Client: My target is a SpaA-like prealbumin fold domain-containing protein from Cytophagales.

Target sequence: MSFANFSFTNTDRTDDQIFNTNLKLTVLDEMGNPVEGATIKLYENEEDYNASENHIKEVFKTDKRGRVTIKDLDAEKYFVNVEKGDLNNYMTGNIVGPLENAKLNKANIIIN

Starting minibinder: QRERRRSLYRRLRYLIRALQNGGSVYVYVYQPANKNDDDDDDDDDKVTTYQRVKRELTREQIMQIIRRLLRKLAAQ

In silico complex, binder last:
């Protein structure tokens, strides 16, 4: 009498990538220069975006390369407010989506 | 500064004229690009990049941008 046992071995970090949906934003001005210290807010719907209420997670700021990575997103689409001083994304792109599941989603946001 | 404020006023005037004259106003949205993840055999197969696509605004959406511009100007 004999048994055969099969078990899945943990194949490491591919599981994390499959379950994590992340968004990397690079904020650029009209000349293509990265913008440090730009403020980013994410909203799950247009009504909240228009009212500037109920952003998800924290308020983000771009680093010295104009970048921020926002992790563990679960909605398909986001409305994005980006501002630095008078520069803004009001007409240069305020919607990102649909996001692809379990991937790093990369977008360059222009502000003017 | 004055250059940035002048740009905000130009955008405001453009939007108001579009409402008055029934003109179309377009903005961008970011959508996944279809092509470049297949052809790259680097680490990019786990990365999706986004392209800008124009979308025509409704009159209500134009009004909302006008409100944002006015708030920005008032905060100077």
């Amino acid at each position: 009498m004999s048994f055969a046992n099969f078990s899945f071995t943990n194949t490491d970090r591919t599981d994390d990538q499959i379950f994590n949906t992340n968004l990397k934003l690079t904020v650029l001005d009209e000349m293509g220069n990265p913008v440090e210290g730009a403020t980013i807010k994410l909203y799950e719907n247009e009504e909240d975006y228009n009212a500037s209420e109920n952003h998800i997670k924290e308020v983000f700021k771009t680093d010295k390369r104009g970048r921020v990575t926002i992790k563990d997103l679960d909605a398909e689409k986001y409305f994005v407010n980006v501002e630095k001083g008078d520069l803004n994304n009001y007409m240069t792109g305020n919607i990102v989506g649909p996001l692809e599941n379990a991937k790093l989603n990369k977008a360059n946001i222009i502000i003017n | 500064q004055r250059e940035r404020r002048r740009s905000l006023y130009r955008r405001l005037r453009y939007l108001i004229r579009a409402l008055q004259n029934g003109g179309s106003v377009y903005v961008y949205v970011y959508q996944p690009a279809n092509k470049n993840d297949d052809d790259d055999d680097d680490d990019d197969d786990k990365v999706t990049t986004y392209q800008r696509v124009k979308r025509e605004l409704t009159r209500e959406q134009i009004m909302q941008i006008i409100r944002r511009l006015l708030r920005k100007l008032a905060a100077q």

How does the binder sit?

Consultant: Two binder strands pair with the target's backbone, one through Tyr30, the other through Thr48 and Tyr50. Binder Arg11, Leu15, Val27 and Ile65 surround target Met91. The binder's last helix lays Arg68 against target Tyr49 and Tyr90, while its Lys72 forms a salt bridge with target Glu83. All structures and binding effects here are inferred by computation, not observed.

Client: What does the swap R11K do?

Consultant: Predicted affinity is about the same, so the starting design remains the current lead. Lysine, also long and positive, reproduces arginine's hydrogen bonds to target Asn88 and Asn112 and its contact with Met91.

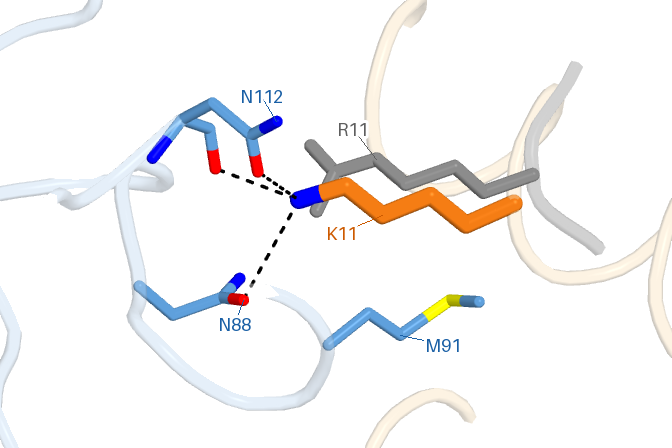
R11K beside target Asn88, Met91 and Asn112, with the old side chain gray, the new one orange and target residues blue. In every panel, a dashed line is a polar contact in that particular model; only those that persist from model to model count as bonds in the text.

Client: And Q1H+Y28N?

Consultant: This design has lower predicted affinity. Histidine loses a faint contact with target Asp86. On the first strand, asparagine trades tyrosine's packing against target Thr92 for a hydrogen bond to its backbone. Losing the ring may matter, but neither swap is isolated.

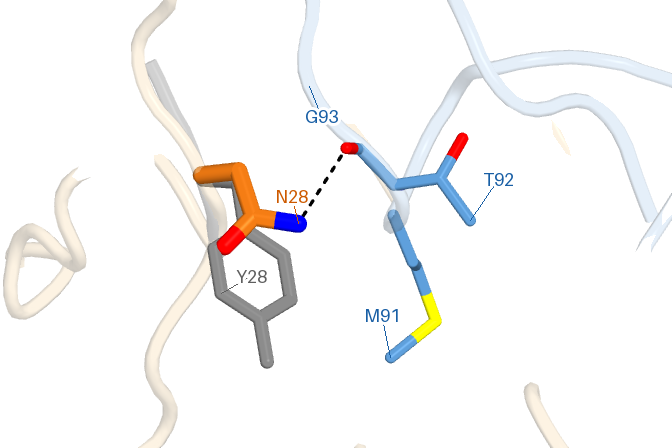
Y28N beside target Met91, Thr92 and Gly93.

Client: What about I65M?

Consultant: Predicted affinity is far lower. Binder Ile65 rests against target Met91 from the last helix. Longer, unbranched methionine may fit poorly there, but this design yields no reliable pose to inspect.

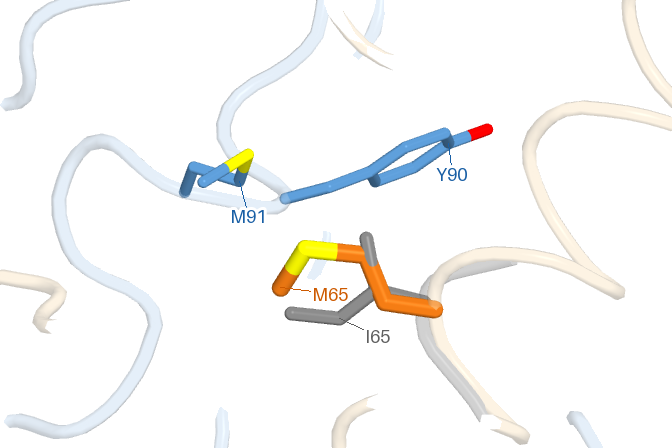
I65M overlaid on the earlier pose, beside target Tyr90 and Met91.

Client: How does R5M fare?

Consultant: It lowers predicted affinity. Both side chains only graze target Asp86 from the first helix, so the contacts don't explain the drop.

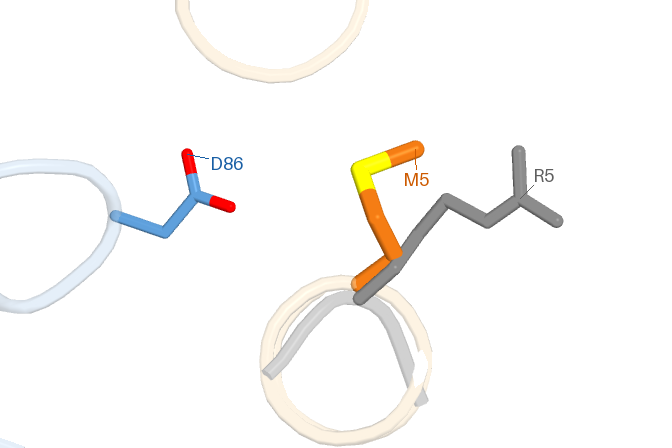
R5M near target Asp86.

Client: What happens with T49L+Q64N?

Consultant: Predicted affinity is higher, making this the current lead. On the second strand, leucine lies against target Lys106, which threonine hardly reaches, plausibly using lysine's hydrocarbon stem. Binder Asn64 keeps glutamine's contact with target Asn50, and binder Lys35 gains a salt bridge to target Glu100. Either swap could be responsible.

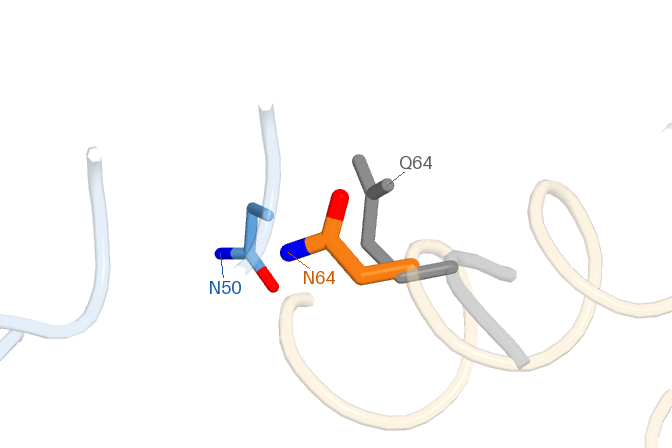
Q64N beside target Asn50.

Client: And V25F on that design?

Consultant: Predicted affinity is much lower. The loop valine brushes target Met91, whereas phenylalanine finds no lasting contact, and binder Pro32 and Lys35 let go of target Glu100. The ring may be hard to accommodate.

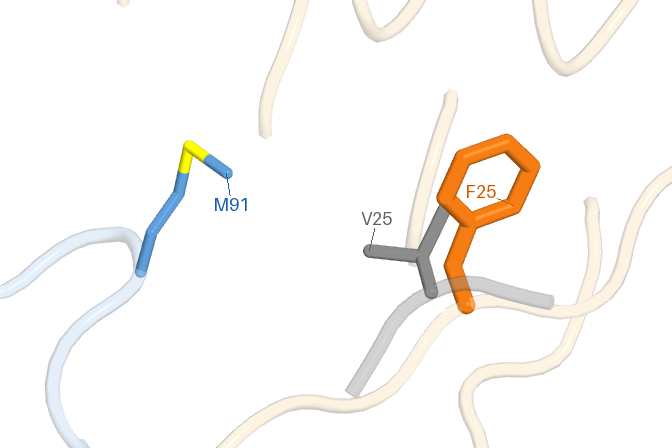
V25F near target Met91.

Client: What does I65V do?

Consultant: It raises predicted affinity and joins the current lead. Valine still touches target Met91, while binder Arg68 and Arg71 gain hydrogen bonds to target Tyr49 and the Asn50 backbone, respectively. Given the methionine result, a compact side chain may let this helix settle better.

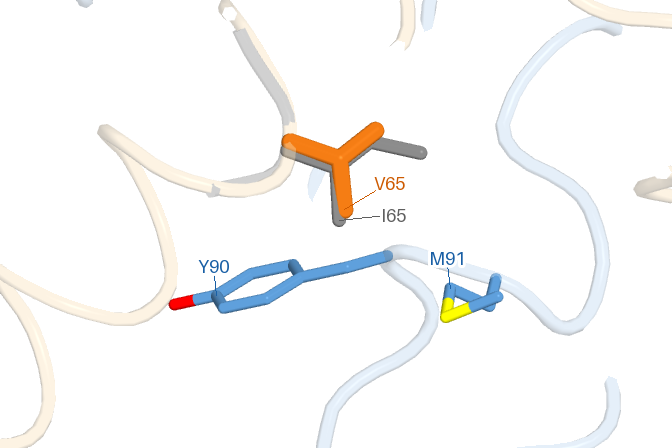
I65V beside target Tyr90 and Met91.

Client: How about S7R?

Consultant: Predicted affinity hardly moves, and the swap isn't kept. Serine on the first helix has no stable target contact, and arginine only skims target Asn112.

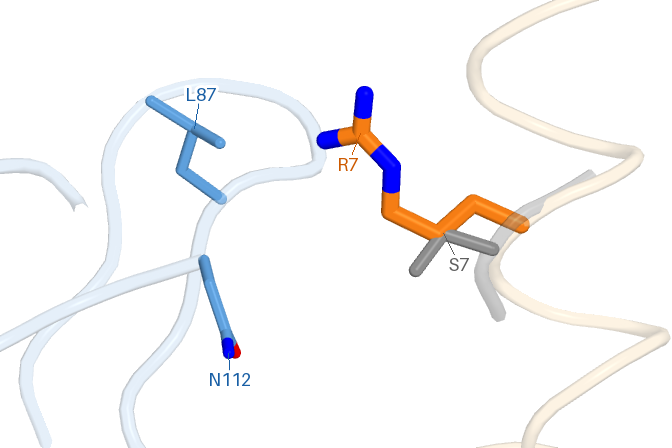
S7R near target Leu87 and Asn112.

Client: And Y14E+L49M?

Consultant: The pair gives lower predicted affinity. In the current lead, Tyr14 on the binder's first helix leans on target Met91. Glutamate loses that contact, as does binder Arg11, while methionine preserves leucine's contact with target Lys106. Uncovering Met91 is a plausible cause, though the swaps aren't separated.

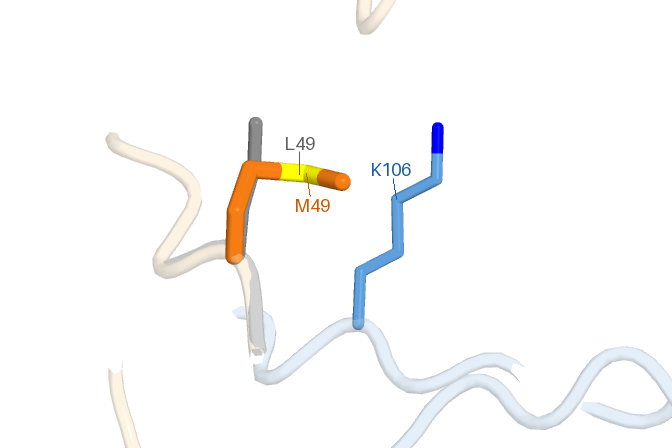
L49M beside target Lys106.

Client: What comes of T48W?

Consultant: Predicted affinity is lower. Tryptophan keeps the strand pairing and adds contact with target Lys103 and Asn105, but gives up threonine's hydrogen bond to target Glu100. That hydroxyl may be worth more than extra surface.

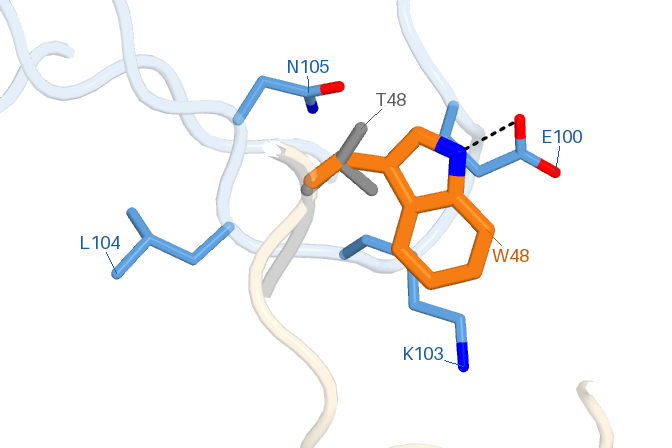
T48W beside target Glu100, Lys103, Leu104 and Asn105.

Client: And K72Q?

Consultant: Predicted affinity falls steeply. Lysine pairs with target Glu83, hydrogen-bonds to the Gly85 backbone and touches Tyr90. Neutral glutamine cannot form the salt bridge, a likely cost, although no dependable pose emerges to show it.

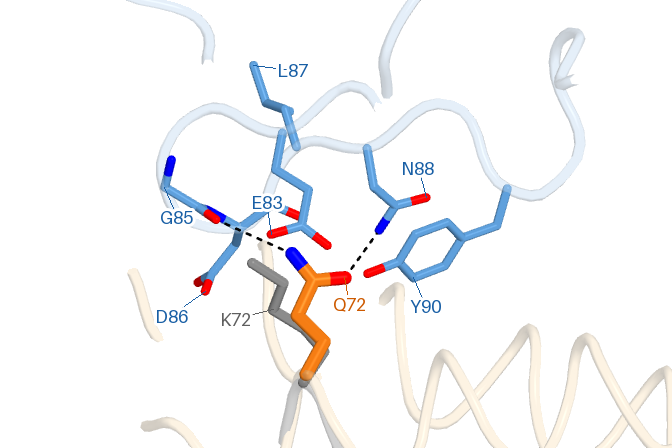
K72Q near target Glu83, Gly85 and Tyr90.

Client: How does V27Y do?

Consultant: Its predicted affinity is far lower. Tyrosine on the first strand keeps valine's contact with target Met91 and reaches Asn94, but the binder shifts, and its Pro32 leaves target Pro98 and Glu100. The site seems too tight for a ring.

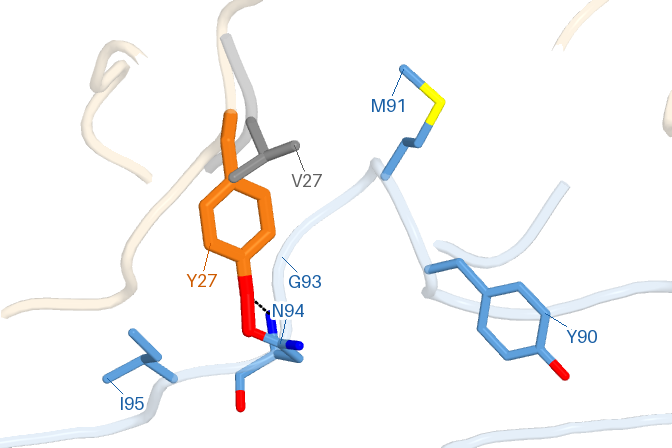
V27Y beside target Met91, Gly93 and Asn94.

Client: What about Y28L?

Consultant: Predicted affinity is much lower. Leucine touches target Thr92 just as tyrosine does, and contacts elsewhere are both gained and lost, leaving the size of the drop unexplained. The flat ring may suit this strand position better.

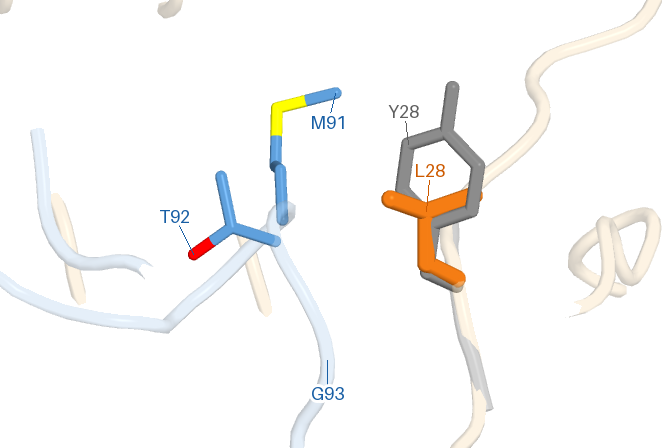
Y28L beside target Met91, Thr92 and Gly93.

Client: And L8S+R68S?

Consultant: Together they leave predicted affinity far lower. Binder Ser8 loses leucine's contact with target Asp86. Binder Ser68 gives up arginine's hydrogen bonds and packing with target Tyr49 and scarcely reaches Tyr90. Two helices lose contacts, so neither swap takes sole blame.

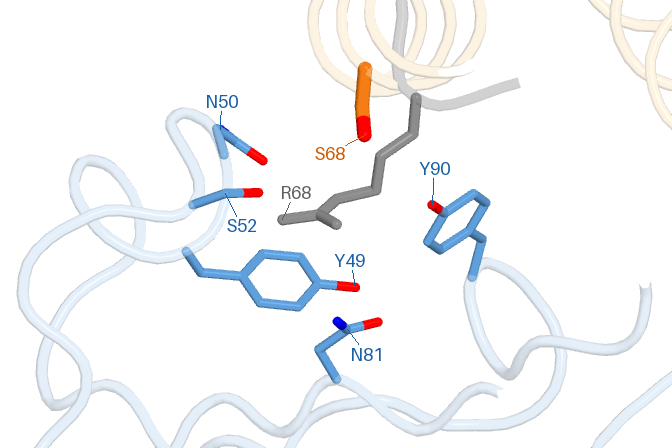
R68S near target Tyr49, Asn50 and Tyr90.

Client: What does V27T give?

Consultant: Higher predicted affinity, and this design becomes the current lead. Where valine simply rests against target Met91, threonine hydrogen-bonds to the backbone of Met91 and Gly93. It has nearly valine's shape, so it probably satisfies those polar groups without tyrosine's crowding.

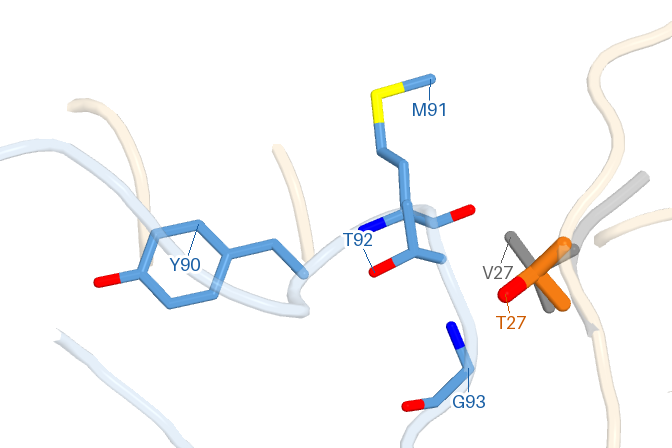
V27T beside target Tyr90, Met91, Thr92 and Gly93.

Client: How about L8M+Q31S?

Consultant: Predicted affinity is essentially unchanged, so neither swap stays. Methionine covers target Asp86 as leucine does. Serine on the first strand turns a faint contact with target Gly97 into a hydrogen bond to its backbone, but binder Arg11 loses its bond to target Asn88.

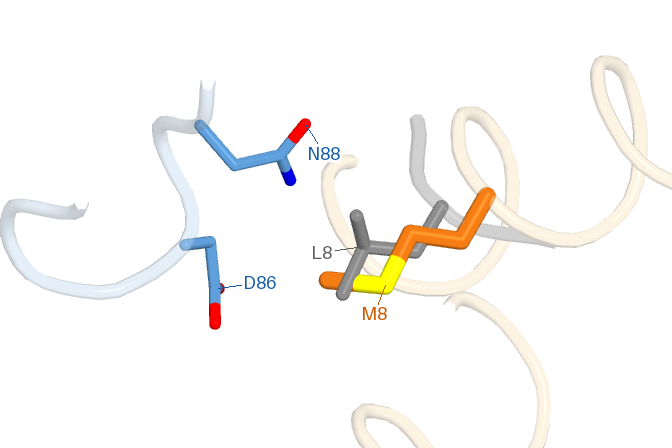
L8M beside target Asp86 and Asn88.

Client: And L8D+R68Y?

Consultant: This design is far lower in predicted affinity. Aspartate loses contact with target Asp86, perhaps through like-charge repulsion. Tyrosine touches target Tyr90 and bonds to Asn88 but lacks arginine's hold on Tyr49. Binder Arg11 also loses contacts with target Asn88 and Asn112. Each swap's share is unknown.

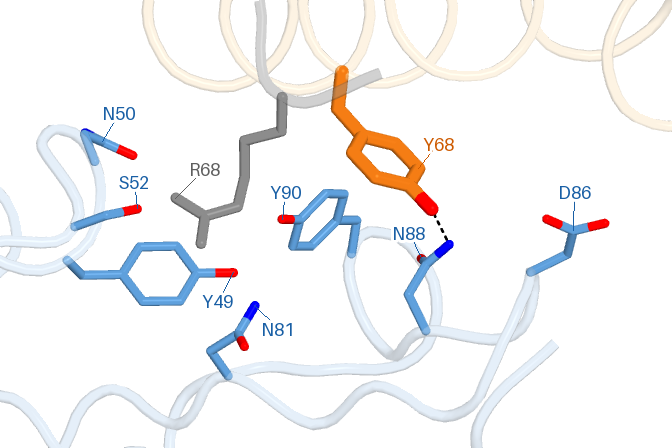
R68Y near target Tyr49, Asn88 and Tyr90.

Client: What does L8Y do?

Consultant: Predicted affinity stays about level, and leucine is retained. Tyrosine still covers target Asp86 and adds hydrogen bonds to its backbone and to Asn88. Binder Arg11 and Arg52 lose hydrogen bonds, however, possibly cancelling the gain.

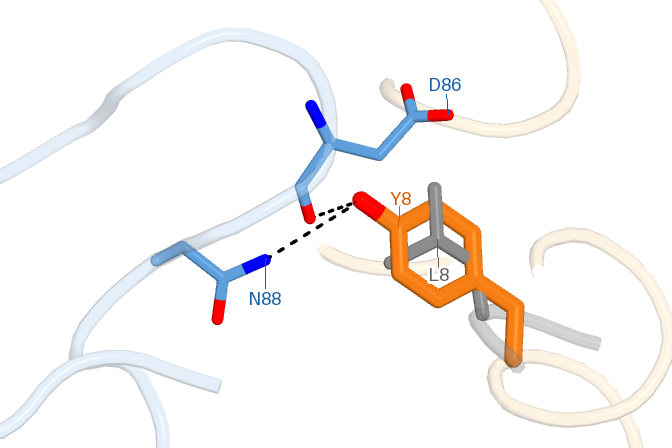
L8Y beside target Asp86 and Asn88.

Client: Which design is best overall?

Consultant: The one carrying V27T+T49L+Q64N+I65V. Its predicted affinity is far higher than the starting design's, and its interface is modelled with confidence.

Final sequence: QRERRRSLYRRLRYLIRALQNGGSVYTYVYQPANKNDDDDDDDDDKVTLYQRVKRELTREQIMNVIRRLLRKLAAQ

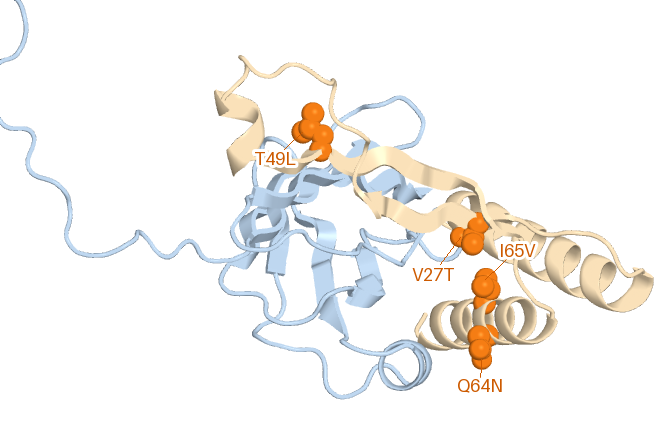
The final complex, with the target pale blue, the binder pale orange and side chains that differ from the start as orange spheres.

Client: So what does this target want from a binder?

Consultant: The predictions favor strands paired with the target's backbone through binder Tyr30, Thr48 and Tyr50, plus a close fit around target Met91. There, binder Tyr14 and Leu15 supply hydrophobic cover, position 65 prefers compact valine, and position 27 prefers threonine, whose hydroxyl reaches the target's backbone. Along the binder's strands, they favor tyrosine at 28 and threonine at 48, with Leu49 supported only in company with Asn64.

On the binder's last helix, they favor long, positive side chains: Lys72 for target Glu83 and, on evidence from paired swaps, Arg68 for target Tyr49 and Tyr90. Binder position 11 accepts arginine or lysine, and position 8 tolerates leucine, methionine or tyrosine. The predictions argue against bulky rings at binder positions 25, 27 and 48, methionine at 5 or 65, and removing the charge at 72.